Antibody variants against a Variovorax DUF1488 protein

The surface this antibody Fv covers on the DUF1488 domain-containing protein from Variovorax takes in the N-terminal strand, nearby strands and their loops. It mixes hydrophobic and charged side chains with accessible backbone.

Target: MFSEAIHCRDTETVRFAIYPDGFDGPRIIARISDDALHQIFAAPRDDASLAAACQAHFSRIEAKALERHHAAPQTAVLLDTVDFCTEAVAEMSVA

Starting Fv: VH: EVQLVQSGAEVKKPGASVKVSCKASGYTFTSHGIHWVRQAPGQGLEWIGGILPSNGSAFYRRKFQGRVTMTADTSTSTVYMELSSLRSEDTAVYYCARVGQIKLPFYGPFDYWGQGTLVTVSS VL: DVQVTQSPSSLSASVGDRVTITCRSSQSLVDDVGNNILSWYLHKPGKAPQLLIYDASNRASGVPDRFSGSGSGTDFTLTISSLQPEDFATYYCLQEYINPRTFGQGTKVEIK

A model of the two together, with the target as the first chain:
Amino acid sequence: MFSEAIHCRDTETVRFAIYPDGFDGPRIIARISDDALHQIFAAPRDDASLAAACQAHFSRIEAKALERHHAAPQTAVLLDTVDFCTEAVAEMSVA
Amino acid sequence: EVQLVQSGAEVKKPGASVKVSCKASGYTFTSHGIHWVRQAPGQGLEWIGGILPSNGSAFYRRKFQGRVTMTADTSTSTVYMELSSLRSEDTAVYYCARVGQIKLPFYGPFDYWGQGTLVTVSS
Amino acid sequence: DVQVTQSPSSLSASVGDRVTITCRSSQSLVDDVGNNILSWYLHKPGKAPQLLIYDASNRASGVPDRFSGSGSGTDFTLTISSLQPEDFATYYCLQEYINPRTFGQGTKVEIK
């Protein structure tokens, strides 16, 4: 699995790429907050640990980013703790 | 101050393998992807693939898939490209190149290049 | 794969001439935030390639301001406003938006 990530201190996010149409298609830049990486994926808050956590958990993070992109293709993808919270998903799944 | 220094020229027979090294200095090795580009005699530049030294992930152009392997040794700040099952059409100058723009470590322009390594495949 | 076609394949010019080289991509190179992911390189025999322009229009560090890039989507241009003796070389564009990265075939700029 190919993964890459870079921590962006100015935005307190880790930046990564997703490929909605496969790796041979357009690249979309997505981000995940430091808070989500810390609270959901247990990352220490230093730059290297946050980037490494994104890479270590990339399949879960990528899947959620793809889900968000497919739901709103013209909206930038910024993942936060709510995107991994069972309570937020449970409200959506009551139907 | 950024430098990419490649290993010397190689002469190989068809069917053999070659392993070219690219030693990086003057920057944080794990912060930038390293890609490989070749130029056969009388031809243009051709992208082969690239590697992320931070985790060893690599991506190869389809025509080289199965014949090329890229590895990185963070203790020596060196990337290797190994090309197997060599053919005469693999005769080329092989360049390593660093990704310079820090949007993502793998994707961006090639801001620094190695000096090139001539690989000659002949009977 | 994205096809990238340069025009012309070669040209002859004199020192001081304005030179334009075009690069046409078979697919749009505009990313999700509006950047055009195309770069230009200069390559002389026996030397490593040198980055000139990235993201279609941004000059790389240390590159003289006689070099400029323009264009968007599928059509891109490298302009040398006043050709200097050291500018005789082969120029390549590279698209790096759609995997795999693909180079144009090159444009050789020769002294007239």

Every structure here, and every gain, loss or tie, is a computational estimate rather than a measurement. HC and LC mark the antibody's heavy and light chains, and unprefixed residues belong to the target. Numbering is sequential along each chain.

1. HC S54T makes no real difference in the prediction. Serine and threonine at this CDR-H2 position both only graze target Q55, so the added methyl seems to have little to work with. The starting design remains the current lead.

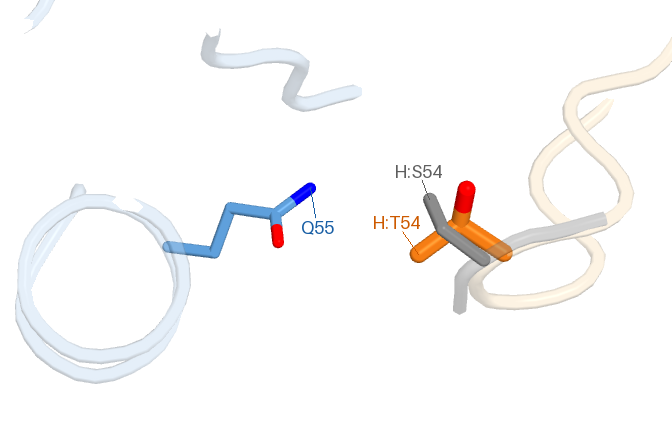
HC S54T beside target Q55, with the old side chain gray, the new one orange and the target blue. The close-ups each come from a single predicted structure, whose polar contacts are dashed; the description keeps to bonds found in a majority of the models.

2. LC I98L comes out level and is not kept. Either isomer rests against target G25 and P26, which suggests that this CDR-L3 contact is indifferent to where the side chain branches.

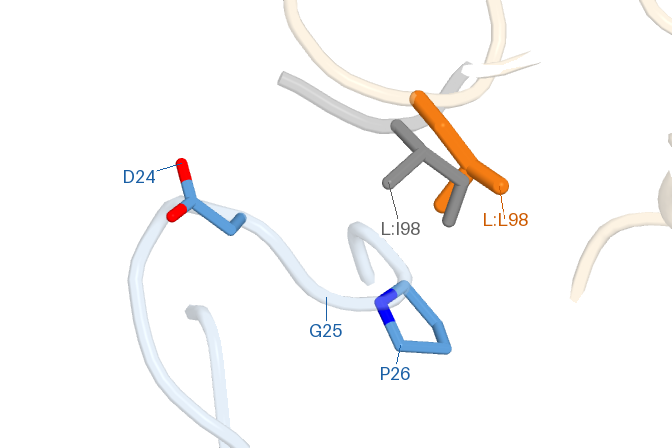
LC I98L with target D24, G25 and P26.

3. HC L104F has a strongly negative predicted effect. The CDR-H3 leucine nestles among target E4, R15, F16, A17 and I29, whereas the variant cannot be placed reliably. A rigid aromatic ring is probably too bulky for that space.

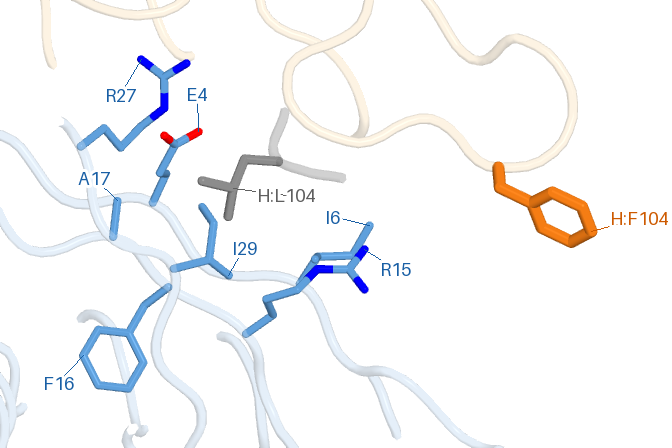
HC L104F, overlaid on the earlier pose, with target E4, R15, F16, A17 and I29.

4. HC S57D, LC D32N and LC N99P together tie with the current lead. HC D57 still touches target F2, and LC N32 in CDR-L1 keeps the I28 contact while adding a hydrogen bond to the I29 backbone. However, LC P99 gives up asparagine's bond to the F23 backbone, and HC L104 loses contact with I29. Gains and losses may cancel, and the set is dropped.

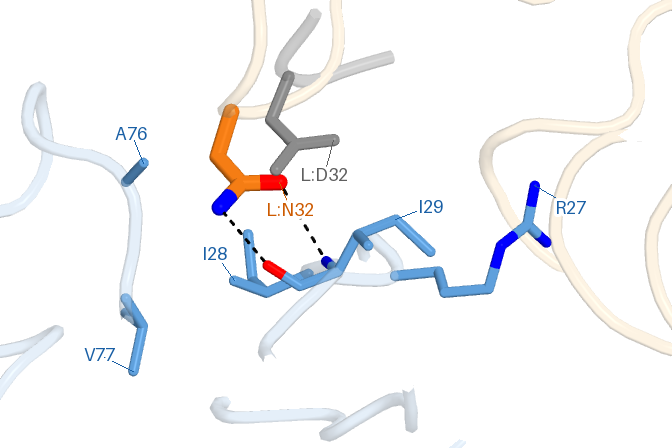
LC D32N with target R27, I28 and I29.

5. With HC L52F, the design falls far behind in the prediction. This CDR-H2 leucine lies against target F2 and E4. Crowding by the ring is plausible, but there is no trustworthy model of the variant to confirm it.

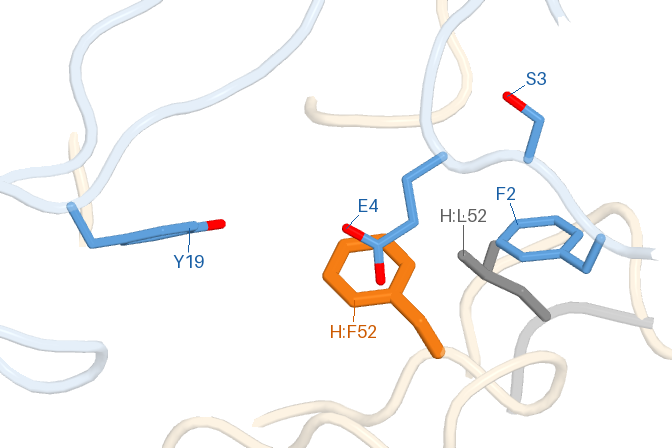
HC L52F with target F2, S3, E4 and Y19.

6. The predicted effect of HC P105L is negative. Proline contacts target E4 and I6 and restricts the CDR-H3 backbone. Leucine's placement is uncertain, so a loss of loop shape is only a possible explanation.

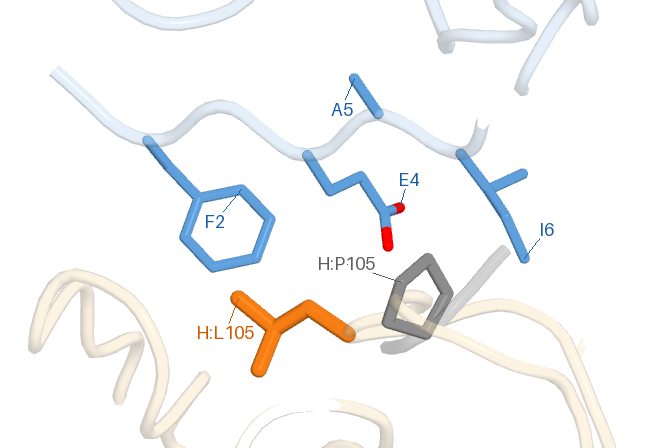
HC P105L, overlaid on the earlier pose, with target E4, A5 and I6.

7. HC S57N comes out ahead and becomes the current lead. Asparagine keeps serine's contact with target F2, and its longer amide side chain reaches the S3 backbone for a hydrogen bond, a likely source of the gain. Elsewhere, HC N55 picks up a bond to target Q55, while HC Y107 stops packing against Y19.

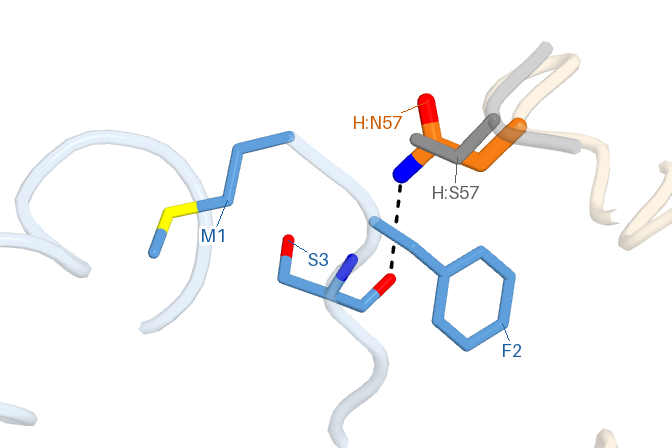
HC S57N with target M1, F2 and S3.

8. LC I98L, now alongside HC N57, again leaves the prediction essentially unchanged. Leucine covers the same target G25 and P26, and the current lead keeps isoleucine.

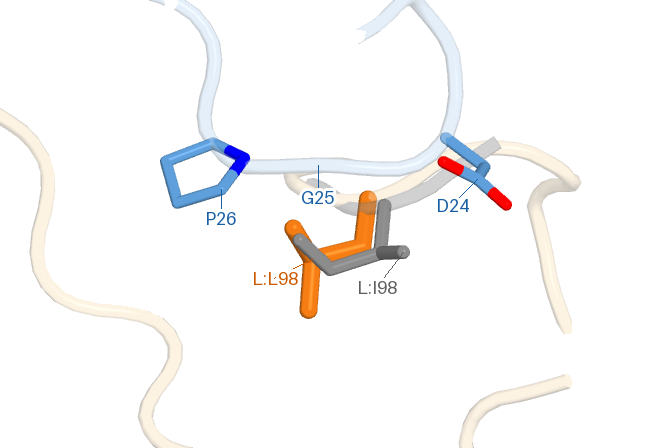
LC I98L beside target D24, G25 and P26.

9. For HC Y107F the predicted effect is positive, and the edit is carried forward. Removing the hydroxyl costs this CDR-H3 residue its hydrogen bond to target Y19, but the ring now lies against Y19 and F23 as well as E4 and R27. The broader packing apparently outweighs the lost bond.

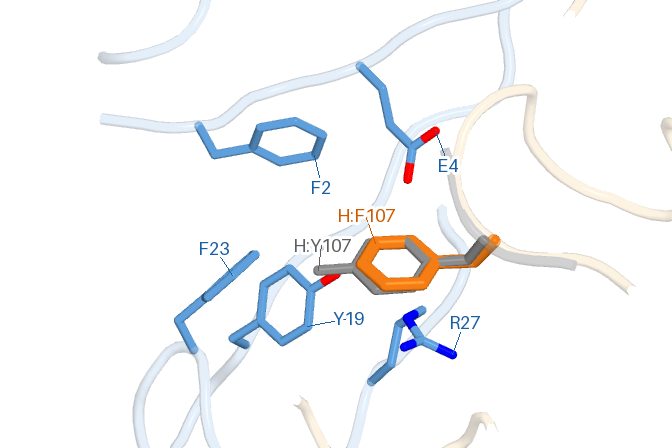
HC Y107F with target E4, Y19, F23 and R27.

10. This round combines HC N57S, HC K103W and HC F107E, and comes out behind. HC S57 loses the bond to the target S3 backbone, while HC W103 adds packing against R15. HC E107 forms a salt bridge with R27 and a hydrogen bond to Y19, but gives up most of the ring's packing and brings negative charge close to E4. Repulsion may contribute, though the edits cannot be separated.

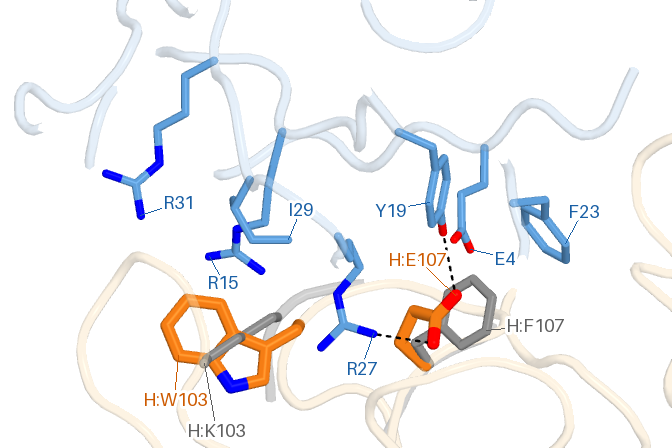
HC F107E and HC K103W with target E4, R15, Y19 and R27.

11. HC L104A lands far behind in the prediction, and no dependable pose emerges. A lone methyl presumably cannot fill the space that leucine occupies between target E4, F16 and I29.

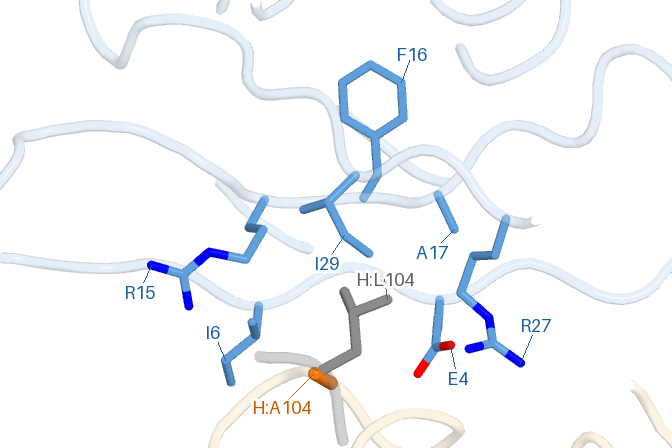
HC L104A, overlaid on the earlier pose, with target E4, F16 and I29.

12. HC K103G, HC F107Y and LC N99P have a large negative predicted effect as a group. The variant's contacts are too uncertain to read. Glycine may loosen CDR-H3 where its backbone bonds to target R15, tyrosine reverses round 9, and proline cannot donate a hydrogen bond to F23. No single edit can be blamed.

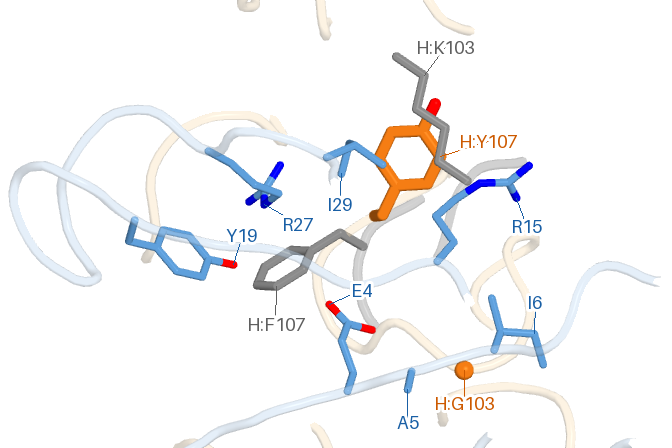
HC F107Y and HC K103G, overlaid on the earlier pose, with target E4, R15, Y19 and R27.

13. HC L104F, tried on the current lead, again comes out far behind. Leucine's cluster of contacts gives way to an unreliable model, so the edits adopted since round 3 do not appear to make room for the ring.

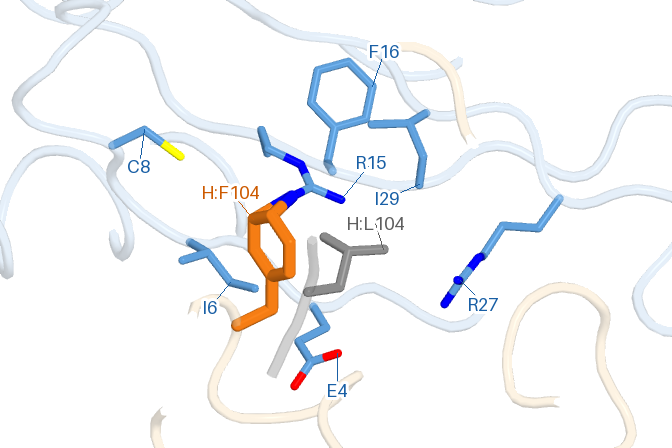
HC L104F with target E4, R15, F16 and I29.

14. HC K103R, HC F107H and LC D32N put the design far ahead in the prediction, and all three enter the current lead. HC R103 keeps the backbone hydrogen bond to target R15 and now also packs against it. HC H107 no longer rests on Y19, but retains E4, F23 and R27 and hydrogen-bonds to E4 through both side chain and backbone. LC N32 adds a bond to the I29 backbone, while HC N57 loses its bond to S3. A ring that both packs and donates a hydrogen bond seems well suited beside a glutamate, but the credit belongs to the trio.

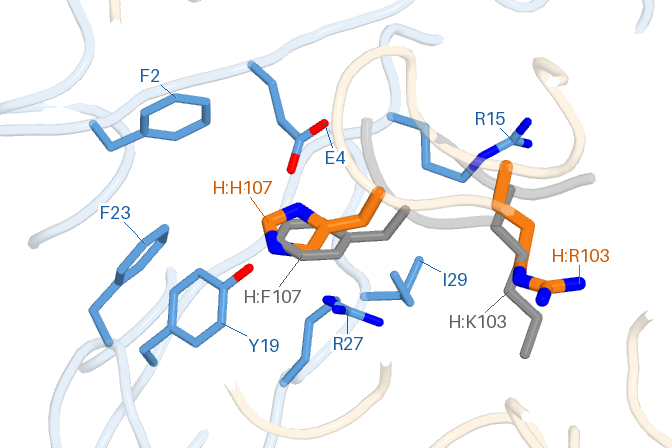
HC F107H and HC K103R with target E4, R15, F23 and R27.

15. The predicted effect of HC L104I, LC Y97W and LC N99I is strongly negative. HC I104 touches target A17 and I29 but loses E4 and F16. LC W97 reproduces tyrosine's contacts with P26 and R27, and LC I99 trades the hydrogen bond to F23 for a backbone bond with D24. HC N55 also loses its bond to S3, and HC H107 its backbone bond to E4, despite some new packing elsewhere. Altered branching at HC 104 may be involved, but this round does not isolate it.

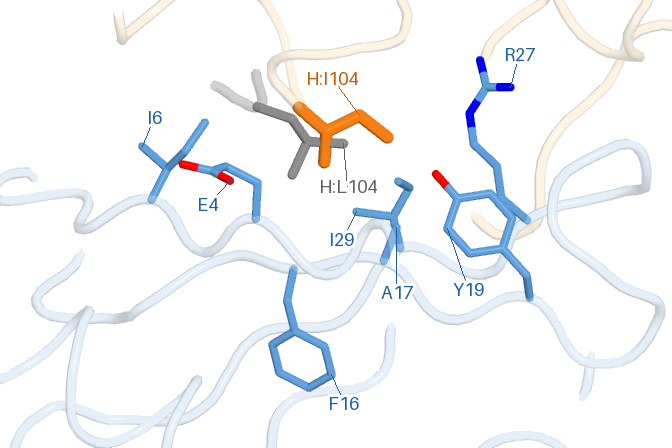
HC L104I with target E4, F16, A17 and I29.

16. HC L104V comes out behind the current lead. Valine touches the same target E4, F16 and I29, so those contacts alone do not explain the result. The shorter side chain may shift its neighbors: HC H107 loses packing against E4 and LC N32 its bond to I29, although HC H107 gains a bond to Y19 and HC R103 reaches I29.

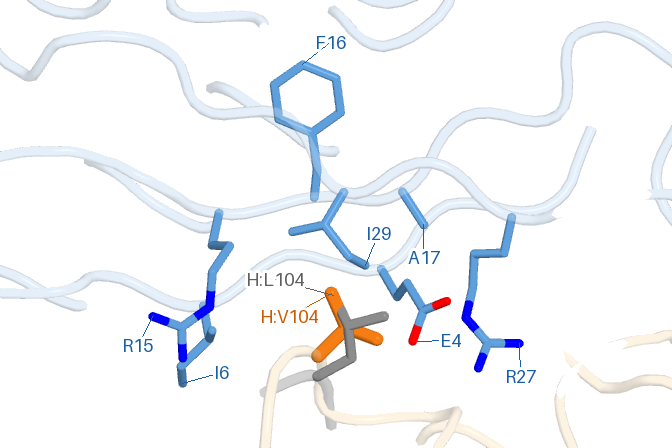
HC L104V with target E4, F16 and I29.

The best design overall is that of round 14, which carries HC S57N, HC K103R, HC Y107H and LC D32N relative to the start. It comes out far ahead of the start in the prediction, with a confidently modelled interface.

Final Fv: VH: EVQLVQSGAEVKKPGASVKVSCKASGYTFTSHGIHWVRQAPGQGLEWIGGILPSNGNAFYRRKFQGRVTMTADTSTSTVYMELSSLRSEDTAVYYCARVGQIRLPFHGPFDYWGQGTLVTVSS VL: DVQVTQSPSSLSASVGDRVTITCRSSQSLVDNVGNNILSWYLHKPGKAPQLLIYDASNRASGVPDRFSGSGSGTDFTLTISSLQPEDFATYYCLQEYINPRTFGQGTKVEIK

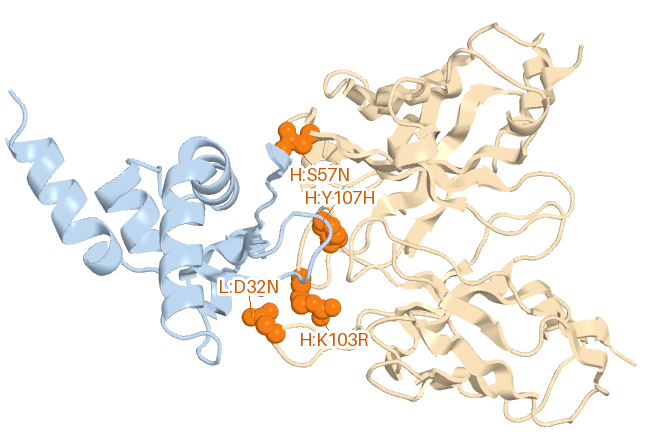
The whole final complex, with the target pale blue, the antibody pale orange and side chains that differ from the start as orange spheres.

The predictions favor an interface centered on CDR-H3. Leucine at HC 104 appears to have the size and shape for the space between target E4, F16 and I29, and proline is preferred to leucine at HC 105. HC 107 does best with a ring: phenylalanine beats tyrosine, and histidine, bonded to E4, belongs to the best combination, along with arginine at HC 103 and asparagine at LC 32.

Around that center, the favored design has leucine at HC 52 and asparagine at HC 57, with further asparagines at HC 55, LC 32 and LC 99 bonding to the target backbone. HC 54 and LC 98 tolerate the conservative edits tried. The predictions argue against a larger or smaller residue at HC 104, phenylalanine at HC 52 and, less certainly, an acid beside target E4 or glycine at HC 103.